# Minibinder variants against the Snodgrassella molybdopterin synthase sulfur carrier subunit

Target sequence: MITVIYLARFAEELGLAQEQLPLNFTDTNTLLSHLRQRGKPWQQVLAEGNVYKIAVNNVIRHGNTSLQDGDSIALLPPVTGG

Starting binder sequence: SAYQFALSIGLIYEQAILEASKKEKKGYVRLYRRDAEKAVKGKGEEFYRLAEEFNKRIEVALNQ

Here is the predicted structure of the unmutated complex.
Amino acid sequence: MITVIYLARFAEELGLAQEQLPLNFTDTNTLLSHLRQRGKPWQQVLAEGNVYKIAVNNVIRHGNTSLQDGDSIALLPPVTGG
Amino acid sequence: SAYQFALSIGLIYEQAILEASKKEKKGYVRLYRRDAEKAVKGKGEEFYRLAEEFNKRIEVALNQ
């Protein structure tokens, strides 16, 4: 099981602050593809370019990161209005 | 727990703010700092203290 956390406006736009998923994803890229395949609003909200930072176990990672059971993955959008 | 969730969010935002500061993206620093304070601020005294400690760490890290 992994935990996905939707930070800032992602939580409001998706209507969900966090969720637990079975670990069926090898890495963060595969996880994001899965979330987008849910369709709207996921496909638009989490579209490539709309996820500014990804943190695995509370540490920001700057690339595709492998996932293990028990990992937490937080998605941070870019800021707007500034 | 709600407290541990807020703590984790604060750690993530701290990293994002420091990275934005290194890249001289002052707008990102200001807006993420605002968003982080709202996200870590909960109800009750312990959440207020968590937000206060977060701000203190940010000030030190920005090295003003």

The site on the sulfur carrier subunit was largely nonpolar, with I5, L7, Y52, A55 and L76 on strands and A8, I60, P77 and V79 in loops. Target N58 and exposed loop backbone offered hydrogen bonds, and K53 carried a positive charge.

The 64-residue starting binder met this surface with two helices. On helix 1, F5, I9, I12 and Y13 made nonpolar contacts, while S8, Q15 and E19 made polar ones. On helix 2, Y28, L31 and Y32 gathered around target V79.

All structures and binding effects described here were computed, not measured. Each variant was compared with the baseline, meaning the best design up to that point.

## 1. I12T

I12T was predicted to bind far worse than the starting design. In helix 1, the isoleucine had rested against target A55 and N58, and with threonine the binder could not be placed reliably. Threonine keeps the branched shape but is smaller and carries a hydroxyl, which probably suited this patch poorly.

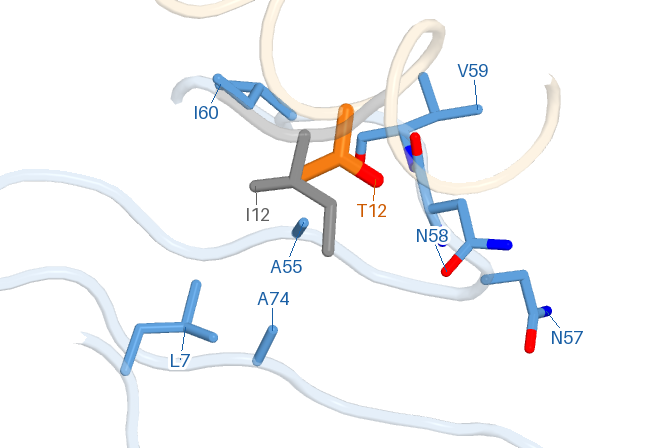
I12T overlaid on the baseline pose, with the old side chain gray, the new one orange and target residues, including L7, A55 and N58, blue. In every panel, a dashed line is a polar contact in that particular model; the text follows the consensus of the predictions, so the two can differ.

## 2. I12S

Serine at the same position, I12S, gave a large predicted loss. No dependable binding arrangement emerged. Serine has even less carbon than threonine to lay against target A55 and N58, so lost nonpolar packing was again a likely cause.

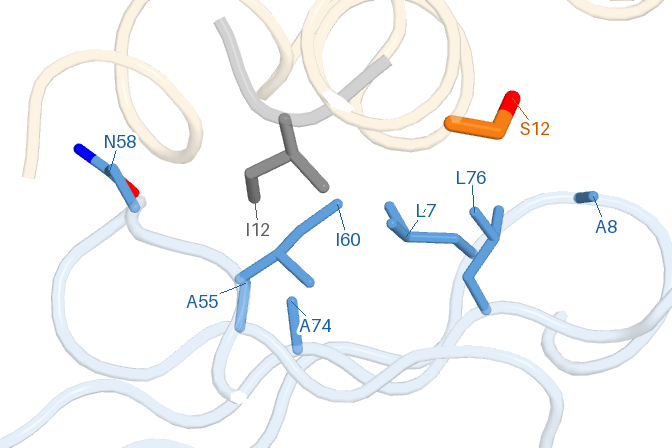
I12S superimposed on the baseline pose beside target L7, A55, N58 and I60.

## 3. D35P

D35P was predicted to weaken binding sharply. The aspartate, in helix 2, had only grazed target A8 and V79, yet the variant had no credible docked structure. Proline lacks the backbone NH needed for helical hydrogen bonding, so a distorted helix was a more plausible cause than the loss of those light contacts.

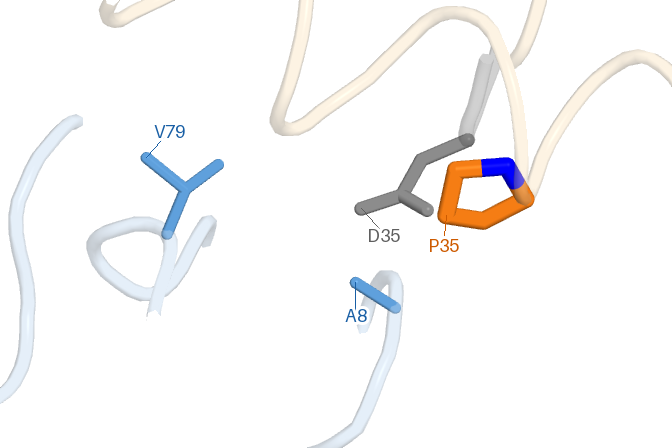
D35P laid onto the baseline pose near target A8 and V79.

## 4. S8N+Y13V+A16Y

With S8N+Y13V+A16Y, predicted binding was much weaker. Along helix 1, S8 had hydrogen-bonded to target N58, Y13 had leaned on L76, and A16 had just reached I60 and L76. The variant's placement was uncertain. Valine may have left a gap and the new tyrosine may have crowded the interface, but the mutations were not separated.

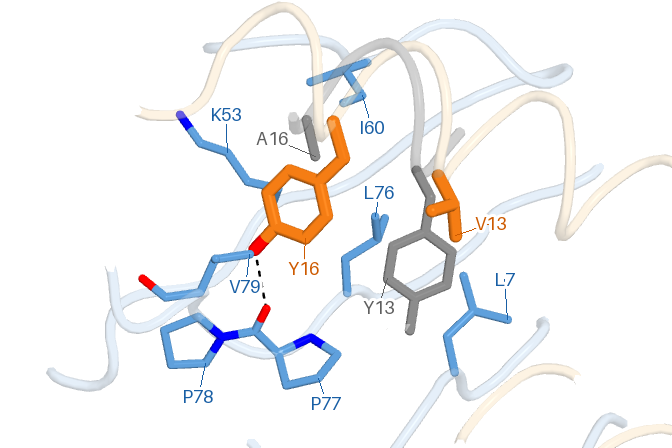
A16Y and Y13V with target residues including K53, I60, L76 and V79.

## 5. F5M+S8D+Y32E

F5M+S8D+Y32E produced a large predicted loss. Binder F5 had contacted target I5, and S8 had bonded to N58. In helix 2, Y32 had packed against target Y52, L76 and V79 and hydrogen-bonded to the P77 backbone. No reliable complex was obtained for the variant. Putting a charge in place of that ring could have been costly, though the other mutations may have contributed.

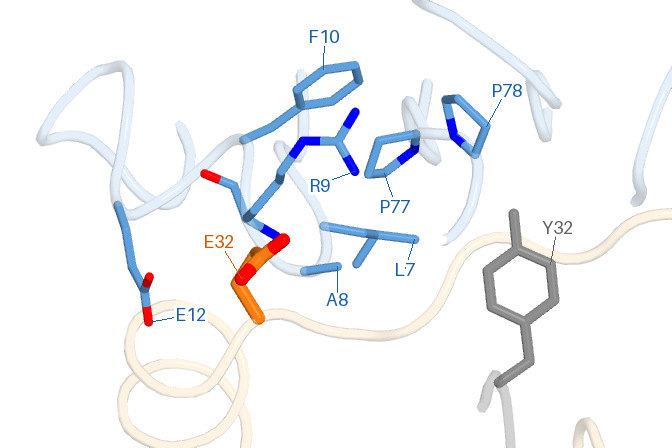
Y32E overlaid on the baseline pose near target L7, A8, R9 and P77.

## 6. I12Q

The I12Q variant was predicted to bind far worse, leaving the starting design as the baseline. Its position on the target could not be established. Glutamine is long enough to reach target A55 and N58 but ends in a polar amide, suggesting that this position needed nonpolar character as well as size.

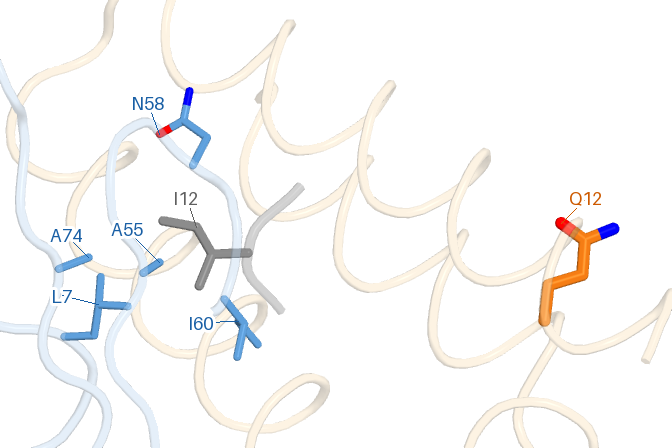
I12Q set onto the baseline pose among target L7, A55, N58, I60 and A74.

## 7. F5L

F5L was predicted to strengthen binding and became the baseline. Near the start of helix 1, leucine packed against target I5 just as phenylalanine had. Elsewhere, binder A16 gained contact with target K53, binder K23 no longer sat near that like charge, and Y32 lost contact with target Y52. The smaller side chain may have let the helices settle more comfortably.

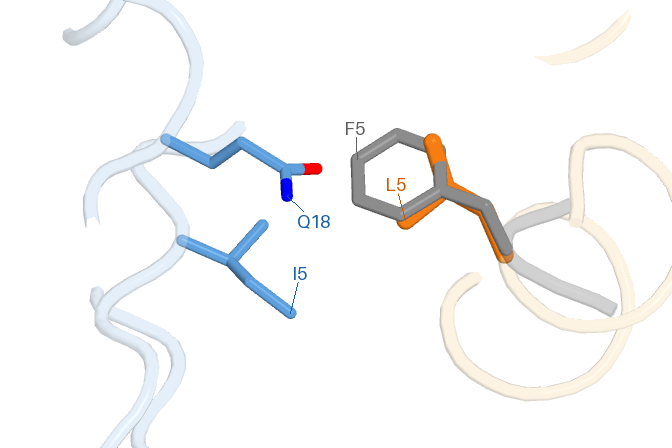
F5L beside target I5 and Q18.

## 8. I12Y

Predicted binding was weaker with I12Y than with the new baseline. Isoleucine had nestled among target L7, A55, N58 and I60. Tyrosine instead lay against L76 and V79 and hydrogen-bonded to the P77 backbone, with the binder shifted. Binder S8 and Q15 lost their bonds to target N58 and I60, respectively, and I9 left target L7. The ring was probably too large for the original spot.

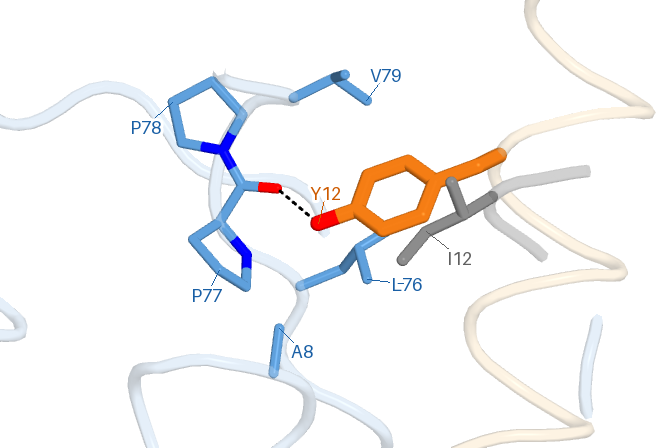
I12Y near target L76, P77 and V79, with the old binder laid onto the new pose.

## 9. Y13L

Y13L led to a large predicted loss. The helix 1 tyrosine had packed against target L76, which leucine scarcely reached. The binder moved, separating A16 from target K53 and Y32 from target L76 and V79. Nonpolar character alone seemed insufficient here, and the ring's reach may have helped position both helices.

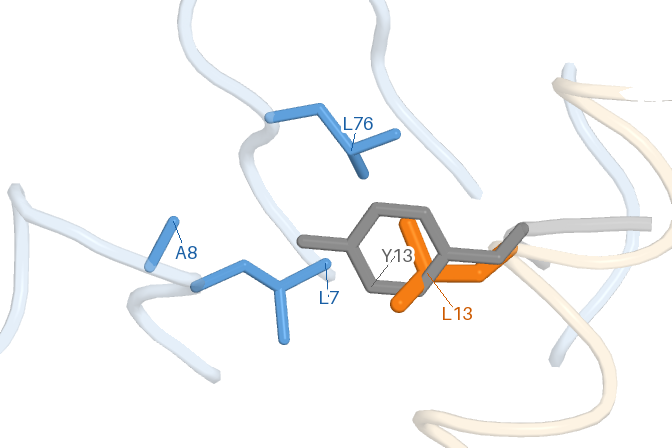
Y13L with target L7, A8 and L76.

## 10. E19H

E19H was predicted to bind far better and was carried forward with F5L. The helix 1 glutamate had formed a salt bridge with target K53 and a hydrogen bond to H62, whereas histidine held no lasting contact.

The binder shifted, bringing E24 onto target V79 and Y28 onto target Y52 and L76. In exchange, binder I9, A16 and Y32 lost their packing on L7, K53 and L76, respectively. Giving up the salt bridge may have freed helix 2 to find a better fit, so a favorable-looking charge pair need not favor the complex as a whole.

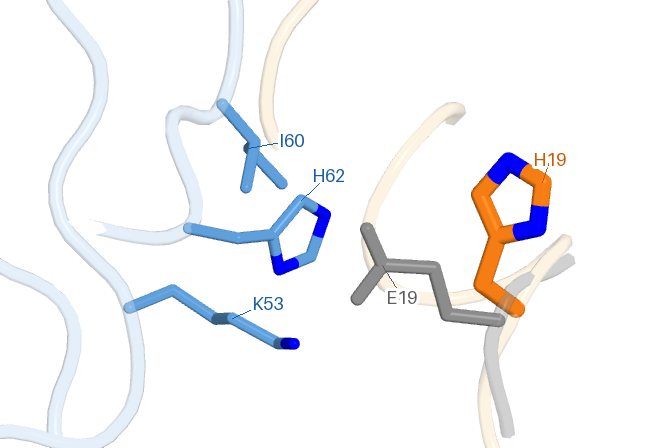
E19H with target K53, I60 and H62.

## 11. S8A

S8A left predicted binding about the same and was not kept. The helix 1 serine had hydrogen-bonded to target N58, which alanine only brushed. That bond apparently added little, perhaps because water could satisfy the same groups.

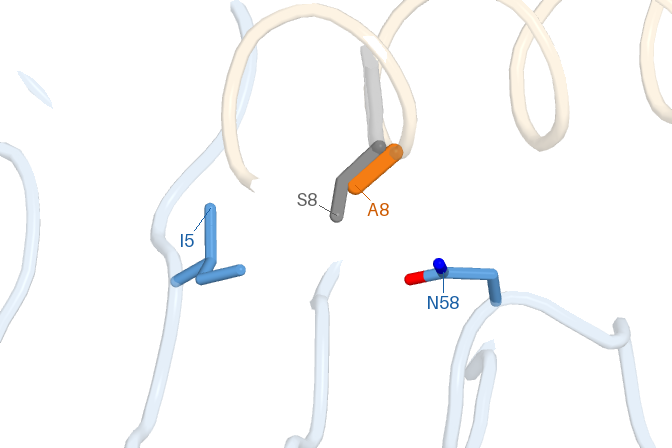
S8A next to target I5 and N58.

## 12. S8Q

S8Q was predicted to weaken binding. Glutamine retained the hydrogen bond to target N58, packed against it and added a bond to S72, while binder E24 gained one to target Y52. These added contacts did not explain the loss.

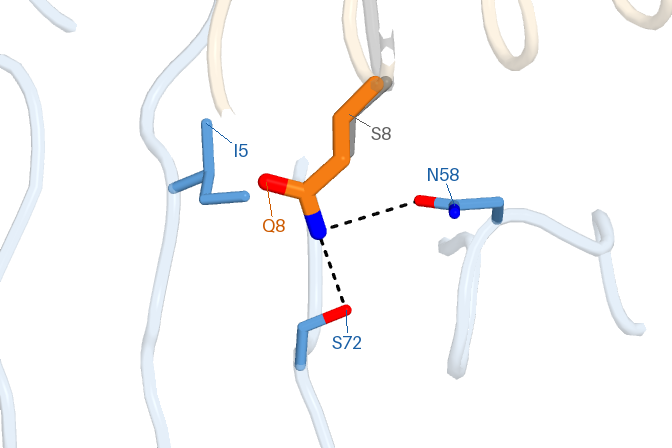
S8Q with target I5, N58 and S72.

## 13. L5G

With L5G, predicted binding was essentially unchanged, and the baseline kept its leucine. Glycine gave up the contact with target I5. Binder Y28 gained contact with target K53 but lost its packing on Y52 and P78 and its bond to the P77 backbone. Contact with I5 thus seemed dispensable, and the earlier predicted gain from F5L may have owed more to removing the ring than to adding leucine.

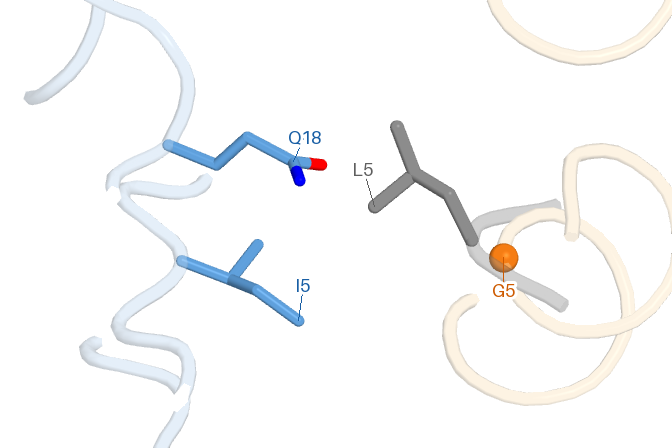
L5G near target I5 and Q18.

## 14. L5D+Q15F+E24D

L5D+Q15F+E24D was predicted to bind much worse. Binder D5 lost the packing on target I5 and only skimmed Q18, while D24 in helix 2 stayed against target V79. In helix 1, F15 lay on target V59 and I60 but could not replace glutamine's hydrogen bonds to the N58 and I60 backbone. Those lost bonds or the new charge at position 5 could have been responsible, but neither was tested alone.

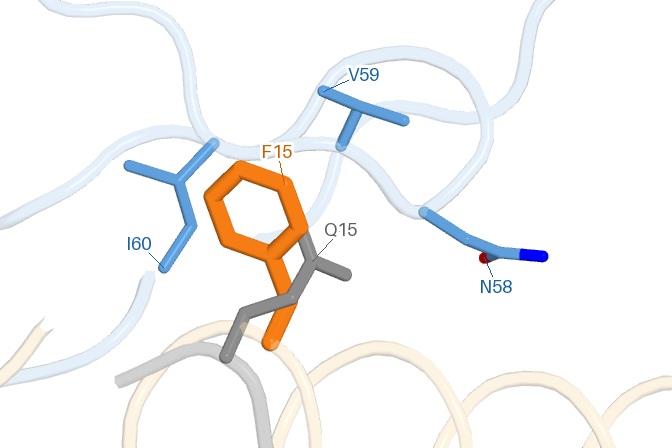
Q15F against target N58, V59 and I60.

## 15. I12Y+E24K+G27I

A large predicted loss followed I12Y+E24K+G27I. Binder I12 had packed against target L7, A55 and N58, while in helix 2, E24 had rested on V79 and G27 had lightly touched it. The variant yielded no trustworthy pose. The result agreed with the earlier loss from I12Y alone, though the charge reversal and the added bulk in helix 2 may also have mattered.

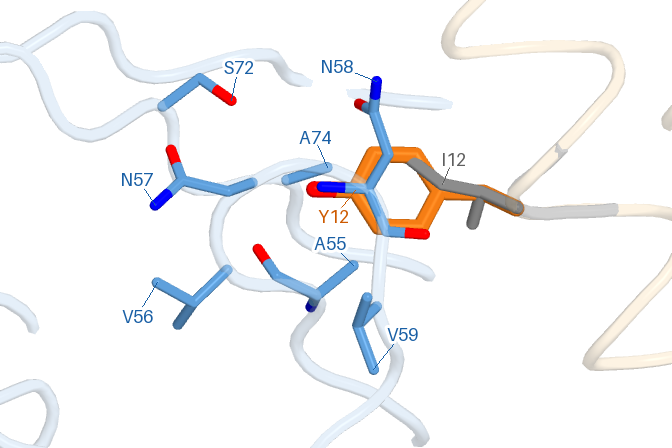
I12Y superimposed on the baseline pose near target A55, N58 and A74.

## 16. I12T+S21P+K23S

Predicted binding was weaker for I12T+S21P+K23S. Threonine kept contact with target L7 and A55 but lost N58. In the binder's loop, P21 just reached target Y52, and in helix 2, position 23 remained without a stable partner. Binder E24 gained a hydrogen bond to target Y52. Reduced packing at position 12 fitted the earlier variants, although its share of this loss was unknown.

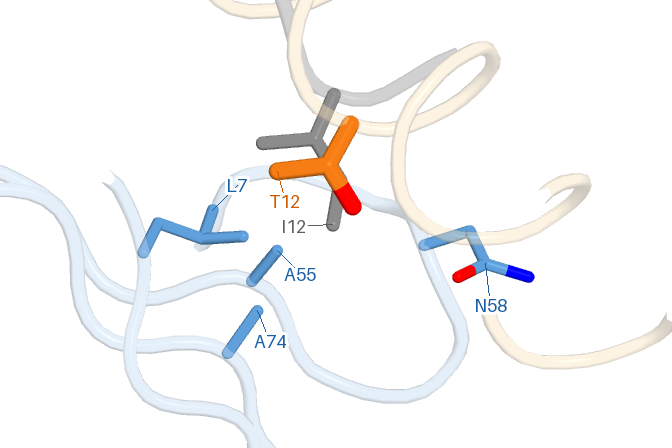
I12T among target L7, A55, N58 and A74.

## 17. Q15S

Q15S made no appreciable difference to predicted binding and was not carried forward. Serine kept the hydrogen bond to the target I60 backbone but lost the bond to N58 and the packing on I60. Binder L5, I12 and A16 gained contacts with target Q18, A74 and I60, respectively, while Y28 lost its backbone bonds and its contact with P78. A small polar residue seemed sufficient, perhaps because its neighbors compensated.

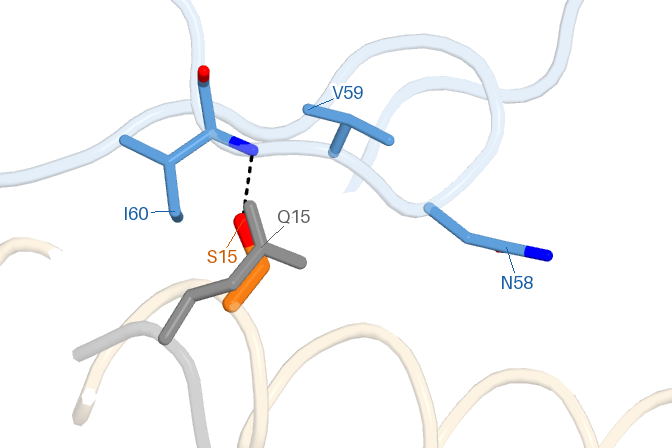
Q15S beside target N58, V59 and I60.

## 18. Q4R+Y28F+E45P

Q4R+Y28F+E45P gave a predicted gain, and all three mutations entered the baseline. In helix 2, F28 preserved the packing on target Y52, L76 and V79, without tyrosine's contact with P78 or its hydrogen bonds to the P77 and V79 backbone. Binder positions 4 (helix 1) and 45 (helix 3) had no persistent target contact before or after. Y28F was the only mutation at the interface, but indirect effects of the others could not be excluded.

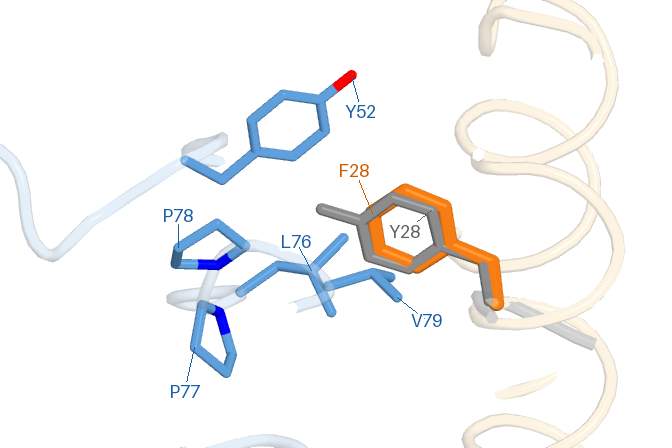
Y28F with target Y52, L76, P77, P78 and V79.

## 19. F28W

F28W was predicted to weaken binding greatly, so phenylalanine stayed. Tryptophan touched the same target residues, Y52, L76 and V79, and the contacts therefore offered no explanation. Its larger double ring may have fitted less well than the single ring of phenylalanine or tyrosine.

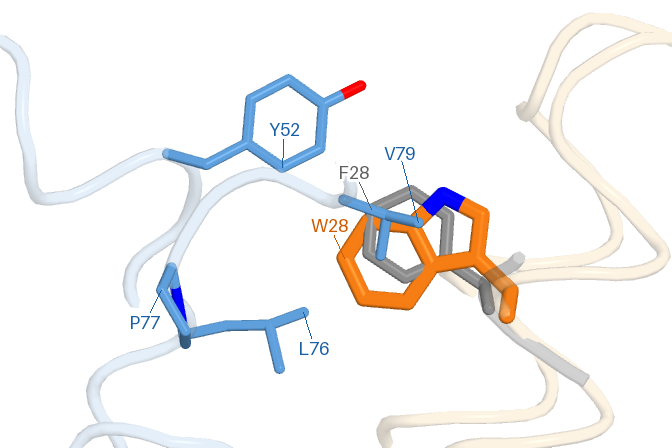
F28W with target Y52, L76, P77 and V79.

## The best design and what the target favors

The best design was variant 18, which carried Q4R+F5L+E19H+Y28F+E45P. It was predicted to bind far better than the start, and its interface was modelled with confidence.

Final binder sequence: SAYRLALSIGLIYEQAILHASKKEKKGFVRLYRRDAEKAVKGKGPEFYRLAEEFNKRIEVALNQ

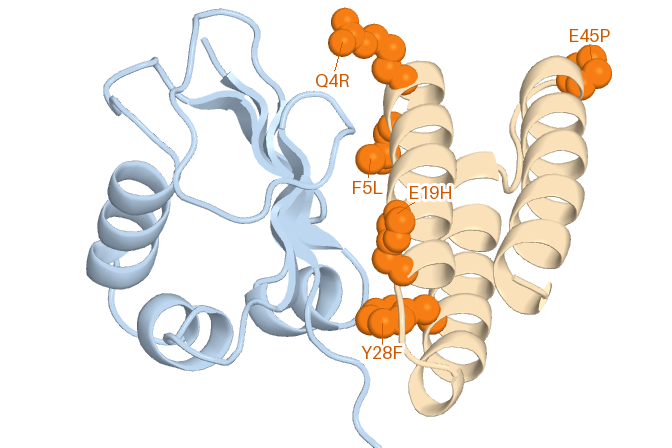
The whole final complex, with the target pale blue, the binder pale orange and side chains that differ from the start as orange spheres.

The predictions favored a nonpolar core built on binder positions 12, 13 and 28. Isoleucine at 12, against target L7, A55 and N58, outperformed every replacement tried. Position 13 did better with tyrosine than with leucine against target L76. Position 28 suited a single aromatic ring against target Y52, L76 and V79, and did not need a hydroxyl.

Around this core, position 15 accepted glutamine or serine, both able to hydrogen-bond to the target I60 backbone. Position 8 favored a small residue, serine or alanine. Leucine was preferred to phenylalanine at 5, though glycine later did about as well, and histidine was much preferred to the salt-bridging glutamate at 19. In the final model, binder L11 also packed against target N58, L31 and D35 met target A8, and K38 formed a salt bridge with target E12, but the value of these contacts was not isolated.

The predictions argued against polar or bulky aromatic residues at binder position 12, leucine at 13, glutamine at 8, tryptophan at 28 and proline at 35 within helix 2. Phenylalanine at 15 and glutamate at 32 also warranted caution, although both were tried only alongside other mutations.